# Fitting a minibinder to a universal stress protein

An exposed patch of greasy side chains poses a chemical problem: a binder has to cover it closely while also accommodating the charges and polar groups around it. The target here, a universal stress protein from Myxococcota, presents such a surface, with aliphatic residues along a helix, aromatic rings in a neighboring strand and loop, and charged residues among them.

The target sequence: MNVQKMLVAVDYSPCSKNAVEYALFLASKFGARVDLIHAWDRPYYAREHEIVLGKDSGNPKTLTQVLEETALEEMKAFMNTIQVPDGVQVHHRVCSGHVATVVLEILGKDGYDLLVTGTHGRTGFKHMLLGSIAERLVRLSPVPVITVPPADAEKQA

The starting binder, 67 residues long: YSFARLLYSILEKELEKSDNESMKELLKKMGAFLDEIDDDGAGDPDSPEYKLQEKLFNQMINLLKNR

Predicted complex (target, then binder):
Amino acid sequence: MNVQKMLVAVDYSPCSKNAVEYALFLASKFGARVDLIHAWDRPYYAREHEIVLGKDSGNPKTLTQVLEETALEEMKAFMNTIQVPDGVQVHHRVCSGHVATVVLEILGKDGYDLLVTGTHGRTGFKHMLLGSIAERLVRLSPVPVITVPPADAEKQA
Amino acid sequence: YSFARLLYSILEKELEKSDNESMKELLKKMGAFLDEIDDDGAGDPDSPEYKLQEKLFNQMINLLKNR
């Protein structure tokens, strides 16, 4: 089995940053591409609002456009905190939807060989080995999953 | 609650364009909400947290429509 294309689920937490850094290390060894993905959830009540912002500035945008642009800006800011090894290709995606659902769907469609994720999200608990999103990904992933703990494995917050 | 974080960022940028006391107060409420929520996302639509997010969203929309 060759690892050519890796997906990393990020929520911009320190744990997900550690996961990205580990994935980049592995990718440098495999010659693999790394795609970062973040999914933001758009509630049903927000899907039917098409208000227009910025009409007075001469750059009008729908709420949907502003949400998508803002989400992309957050991913780019996160990527600026990451040191990428020489020769490693990194791409990014920002999608809307439930995180586990989006990630599992993309893994099934887009030819990824490996999923990397942090063990915990932003609020991780000392007494839990695995956050609920990571647990679902491990259980349901169609490809191998690497879970990366916080930089200090005994530290849970 | 990635959606709430996006709303916070959007409102913060709108305050940079125009000083507005109602928007400042809403930003404080959103910040308090973000400090208290669990990281597991949407949760139960009947939960207090989900309902509060919807209320804050509706307040933001009303403020943005009136500009």

All structures and binding outcomes here are model predictions rather than measurements.

At the start, the binder's first helix lies against target W40 and the helix running from L63 to E74. Its third helix meets the target loop from Y45 to L53, and a binder loop reaches target T123. Each variant is compared with the baseline, the best design up to that point.

## 1. What do F3V, R5Y and I37M do together?

Computed binding goes down sharply, and the model cannot place the binder with confidence. In the baseline, binder F3 sits among target W40, P43, A46 and L67, while R5 lies against target R122 despite their like charges. Binder I37 only grazes target T123. Valine is probably too short to replace the ring, though any of these substitutions could contribute.

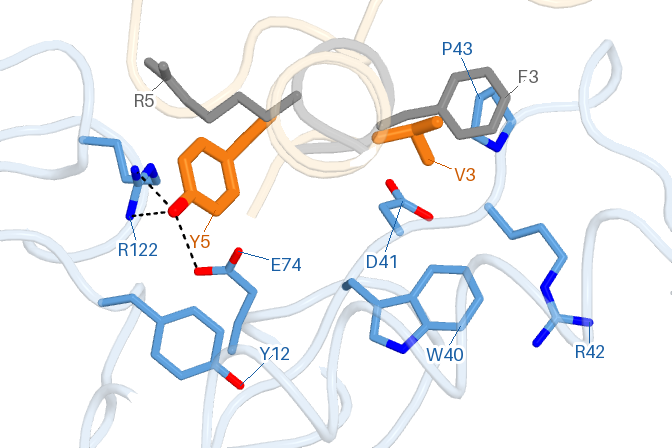
F3V and R5Y near target W40, P43, E74 and R122, with old side chains in gray, new ones in orange and target residues in blue. In every panel, a dashed line is a polar contact in that particular model; a bond that most other predictions lack is treated as absent in the text.

## 2. How does E14Y fare?

It takes computed binding down. Position 14, in the binder's first helix, makes no lasting target contact as either glutamate or tyrosine, so the contacts leave the decline unexplained.

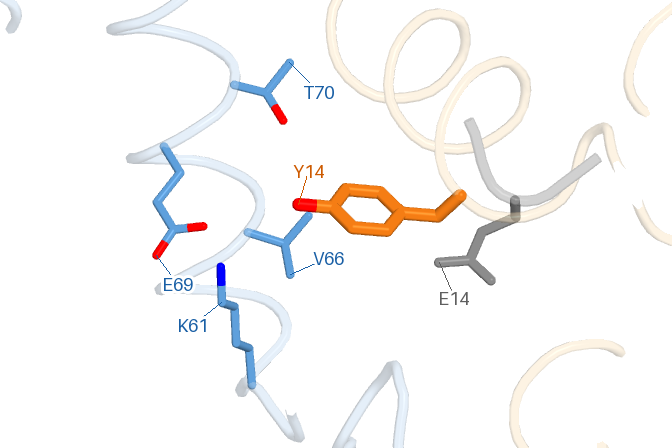
E14Y with target K61, V66, E69 and T70.

## 3. What happens with F3L and L6I?

Computed binding falls steeply, leaving no reliable pose. Binder L6 normally nestles against target W40, L67, T70 and A71, beside F3. Both replacements are hydrophobic, but leucine lacks a flat ring and isoleucine branches closer to the backbone. This patch may depend on shape as well as greasiness.

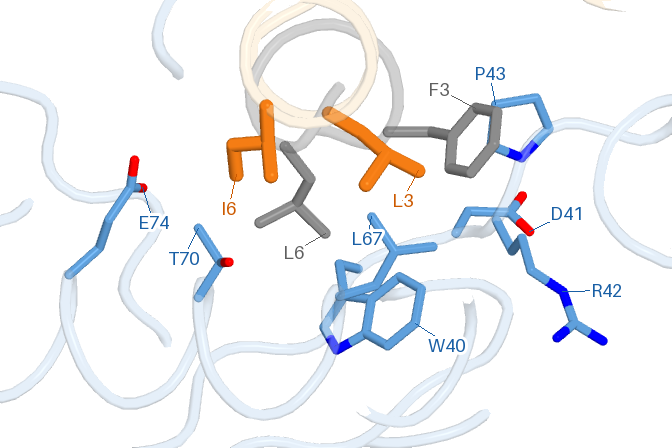
F3L and L6I near target W40, P43, L67 and T70.

## 4. What about F3Y with D38E?

Computed binding goes far down, and the placement is uncertain. Tyrosine keeps the ring of binder F3 but adds a hydroxyl, which could be costly among nonpolar neighbors. D38E lengthens a binder loop residue that skims target T123, and may share the responsibility.

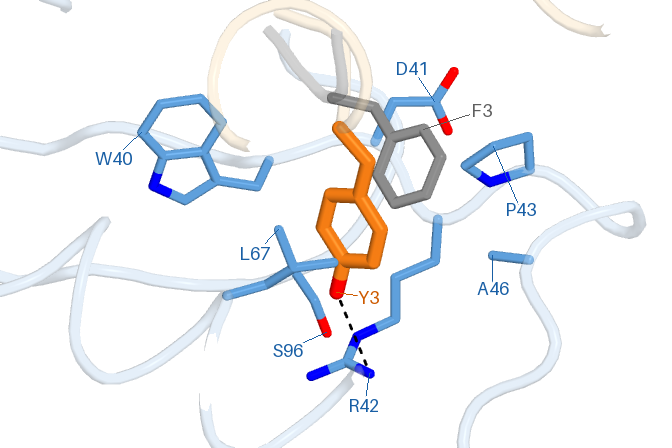
F3Y with target W40, P43, A46 and L67.

## 5. What does D35A do alone?

Computed binding stays about level. Position 35, in the binder's second helix, has no persistent target contact before or after, which fits its indifference to losing a charge. The baseline stays as it is.

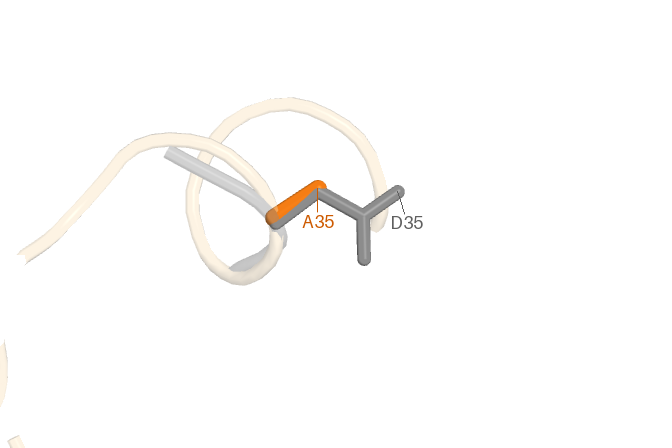
D35A, with no target residue close enough to draw.

## 6. How do I61M and L64Q play out?

The pair sends computed binding sharply down, with no dependable pose. In the binder's third helix, I61 rests on target I51, and L64 covers I51 and L53. A polar glutamine is plausibly a poor cover for these aliphatic side chains, although the more flexible methionine could matter too.

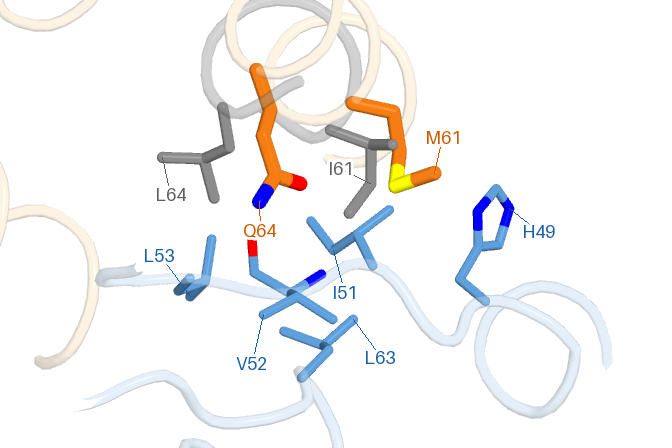
L64Q and I61M near target I51, V52, L53 and L63, with the variant laid onto the earlier design's pose.

## 7. Where do Y1F, I10V and R67Q lead?

Computed binding goes up, and this variant becomes the baseline. In the binder's first helix, the smaller V10 keeps the contacts I10 made with target V66 and T70 but loses L67, as does binder F3. At the binder's ends, position 1 still has no consistent partner, and Q67 now brushes target K55. Dropping a positive charge near that lysine might help, but no substitution can be singled out.

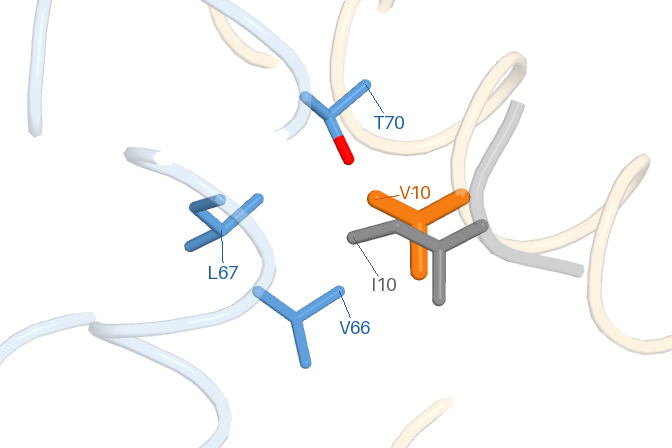
I10V with target V66, L67 and T70.

## 8. What comes of K13Y, E54G and K65A?

Computed binding drops a long way, and no trustworthy pose emerges. The substitutions remove binder K13's salt bridge partner role with target E73, the E54 side chain lying on target Y45, and the long K65 chain resting on target I51. Glycine may also loosen the third helix. Their separate costs are unknown.

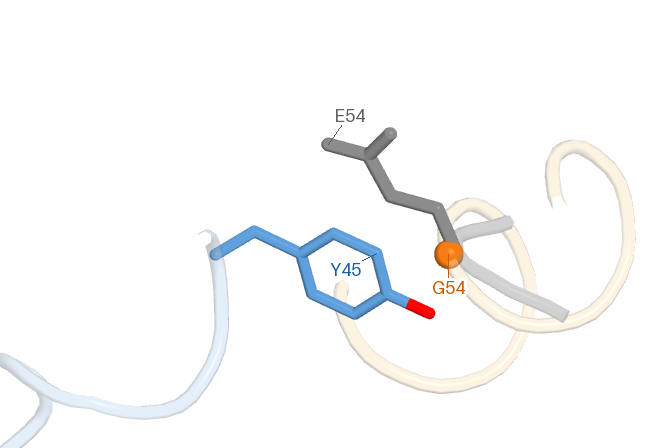
E54G beside target Y45.

## 9. What is the effect of S9A and E14R?

Down goes computed binding. Binder S9 hydrogen-bonds to target E74, whereas alanine has no hydroxyl and only grazes T70 and E74. Binder position 14 touches target L53 lightly with either charge. The missing hydrogen bond is the more visible explanation, though the charge reversal may count as well.

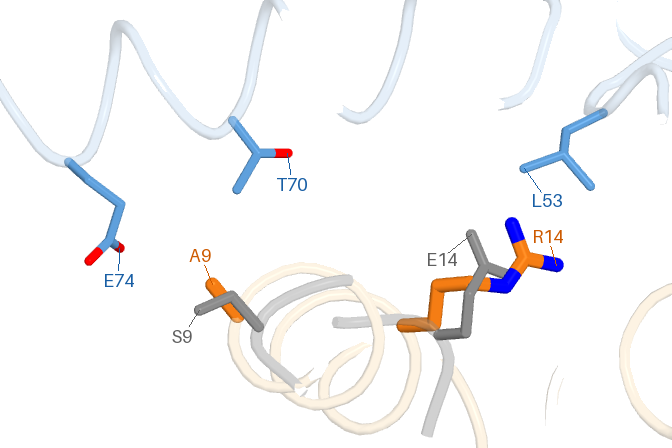
S9A and E14R with target L53, T70 and E74.

## 10. What does D40E change?

Computed binding goes down. Binder loop residue D40 hydrogen-bonds to target S132; the longer glutamate also bonds to S132 and adds packing against it and G131. These contacts do not account for the decline, and they show that more contact need not mean a better prediction.

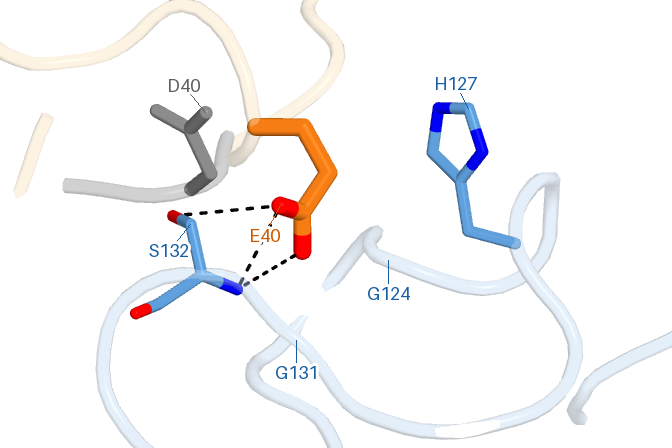
D40E with target G124, H127, G131 and S132.

## 11. How does the binder respond to F57Y and L64Y?

These tyrosines bring computed binding down. Binder F57, in the third helix, touches target Y45, A46, H49 and L63, while Y57 keeps only Y45 and A46. Binder Y64 still covers target I51 and L53, but neighboring K65 loses I51. The extra bulk may disturb how this helix sits.

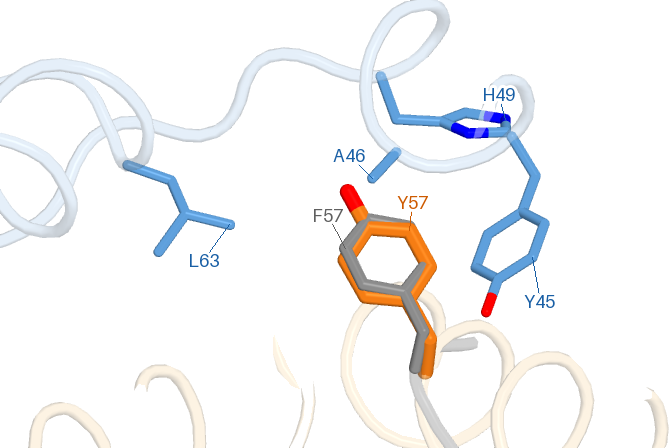
F57Y with target Y45, A46, H49 and L63.

## 12. What follows from D39L?

The result is a large fall in computed binding. Binder D39 hydrogen-bonds to target T123 in the starting design but only skims it in this baseline, as does leucine. Farther away, binder S2 and Q53 lose hydrogen bonds to target D41 and Y45, while some packing is gained. Aspartate may help shape the binder's loop, with consequences across the interface.

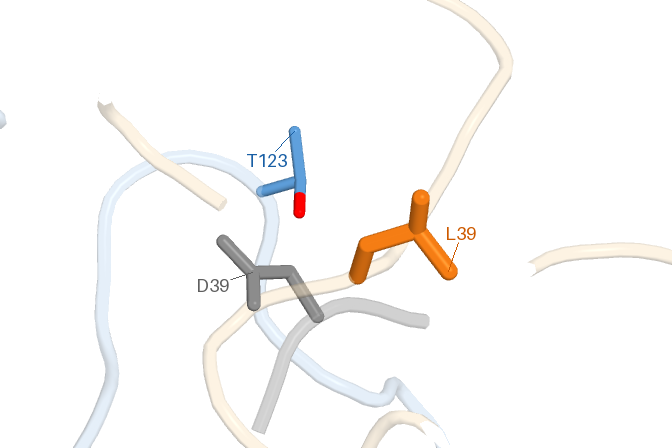
D39L beside target T123.

## 13. And D39Q with Q67S?

Computed binding goes steeply down. Binder Q39 reaches target F125, and S67 lightly touches target L53 in place of K55. The hydrogen bonds from binder S2 and Q53 disappear again. Since both a greasy and a polar replacement accompany large losses, position 39 may need aspartate's charge or short reach, though Q67S clouds the comparison.

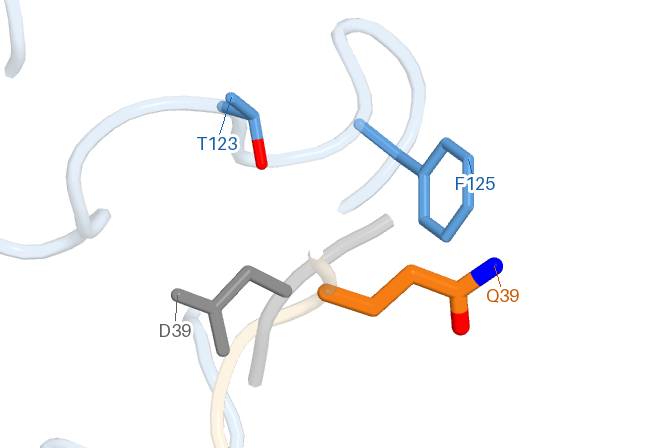
D39Q with target T123 and F125.

## 14. What does F57V do?

Computed binding moves down. Binder V57 keeps target Y45 but loses A46, H49 and L63, and binder Q53 and E54 lose their hydrogen bonds to Y45. A small side chain that branches near the backbone may support this stretch of helix less well than a ring.

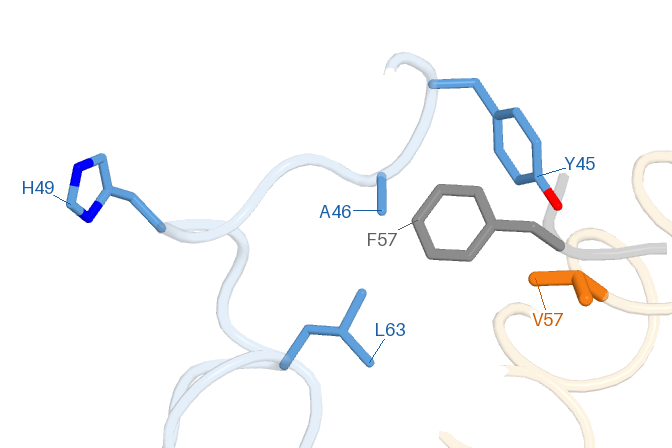
F57V with target Y45, A46, H49 and L63.

## 15. What happens when D35A joins F57H?

Computed binding goes up, and both substitutions enter the baseline. Binder A35 remains without a partner, and H57 touches only target Y45. Elsewhere, binder R5 gains a salt bridge to target E74 and S2 a hydrogen bond to D41, while binder I61 and K65 lose target I51.

D35A made little difference on an earlier baseline, so histidine is the likelier contributor. It gives up the same packing as valine, so that loss cannot decide the outcome. A compact polar ring may simply suit the spot beside Y45.

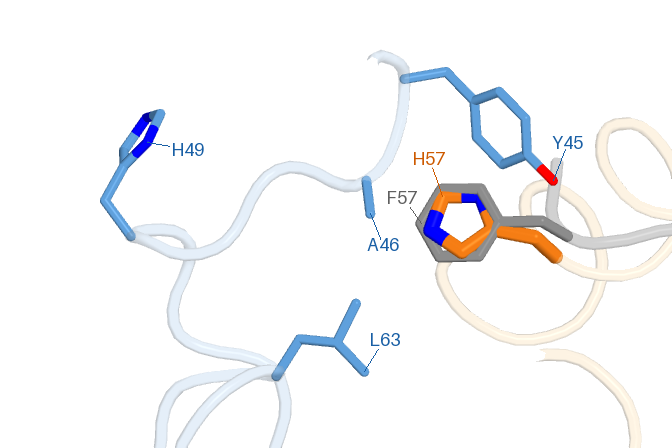
F57H with target Y45, A46, H49 and L63.

## 16. What difference does L34V make?

Up goes computed binding, and V34 is carried forward. Neither side chain at this position in the binder's second helix holds a target contact. However, binder F1 now meets target D11 and F3 gains W40 and R42, while S2 loses its contacts with W40 and D41. The effect appears indirect, perhaps through repacking within the binder.

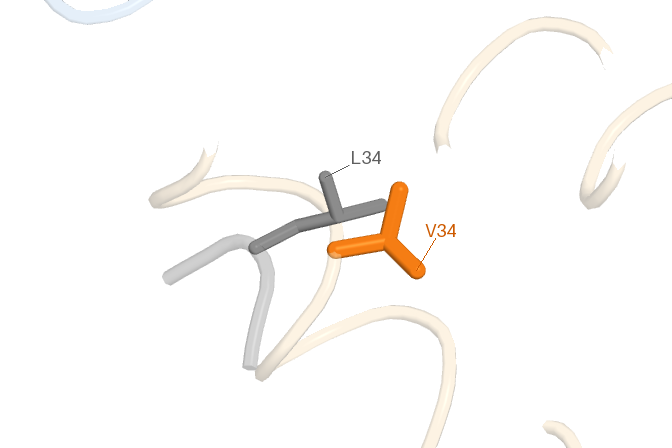
L34V, with no target residue near enough to show.

## 17. How do S9A, D40E and E54R combine?

They pull computed binding far down, and the pose shifts. Binder A9 loses the hydrogen bond to target E74. Binder position 40 moves from grazing target P43 and Y45 to bonding with G121 and S132, and R54 adds hydrogen bonds to target Y44 and Y45. Meanwhile, binder F1 loses target D11 and R5 loses its salt bridge. The new bonds apparently fail to compensate, and both S9A and D40E feature in earlier declines.

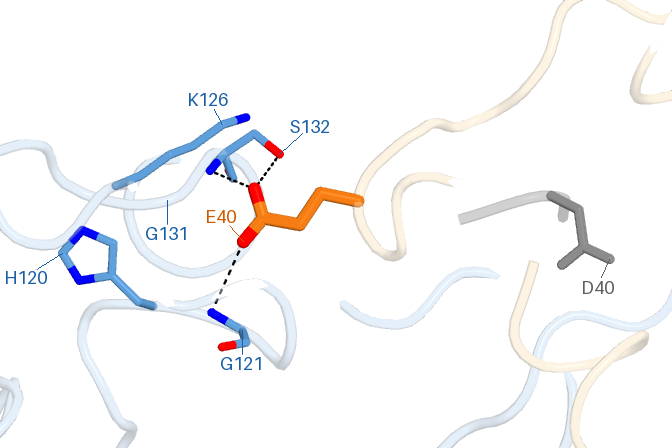
D40E near target G121, G131 and S132, with the old binder laid onto the new pose.

## 18. What is the result of D38N?

Computed binding goes down by a wide margin. Binder loop residue D38 rests against target T123, whereas asparagine only brushes T123, K126 and H127. Binder F1 and F3 also lose target D11 and R42, respectively. The two side chains are similar in size, so the negative charge may matter, perhaps because target K126 is close.

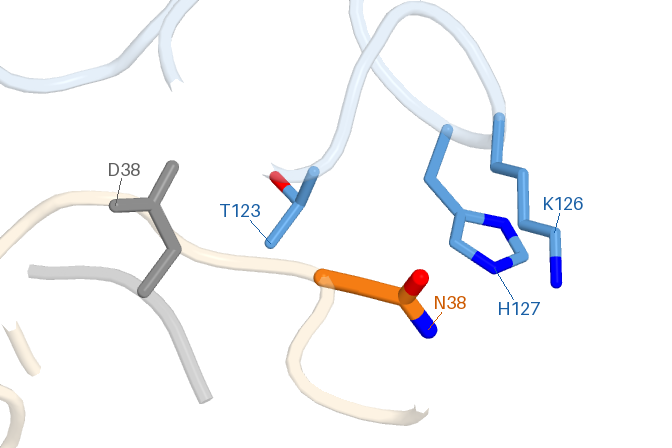
D38N with target T123, K126 and H127, with the old binder laid onto the new pose.

## What this target wants from a binder

The best design is variant 16, which carries Y1F, I10V, L34V, D35A, F57H and R67Q. Its computed binding is far above that of the starting design, and its interface is predicted with confidence.

The final sequence: FSFARLLYSVLEKELEKSDNESMKELLKKMGAFVAEIDDDGAGDPDSPEYKLQEKLHNQMINLLKNQ

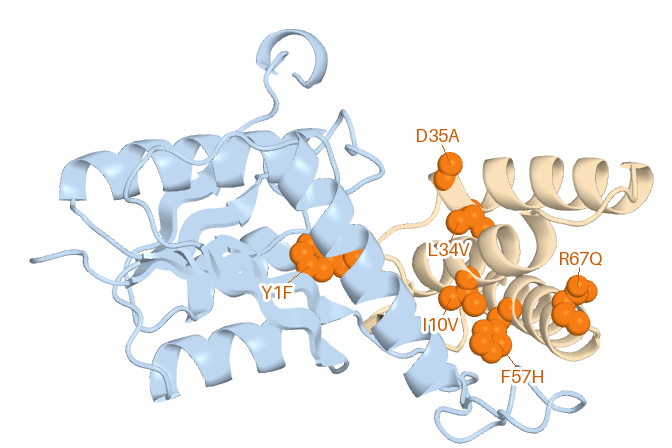
The final complex, with the target in pale blue, the binder in pale orange and side chains that differ from the start as orange spheres.

The predictions favor a closely fitted hydrophobic face on the binder's first helix. F3 and L6 cover target W40 and L67, V10 lies on target V66, L67 and T70, and F1 meets target V10, D11, V99 and I133. Every variant replacing F3 fares far worse, though each carries other substitutions. Along the edge, the favored design pairs target E74 with binder R5 and S9, and target E73 with K13.

On the third helix, the predictions favor a compact ring such as H57 beside target Y45, flanked by binder Y50 and E54. Aliphatic I61 and L64 cover target V52, L63 and L53, while binder K65 forms a salt bridge with target E50.

In the binder's loop, they favor aspartate at 38, 39 and 40, where even conservative substitutions lower computed binding. The changes to avoid are neutralizing or lengthening those acids, putting valine at 57 and, more tentatively, adding polar groups to the hydrophobic contacts at 3 and 64. Positions away from the interface deserve attention too, since valine at binder position 34 is favored without any steady target contact.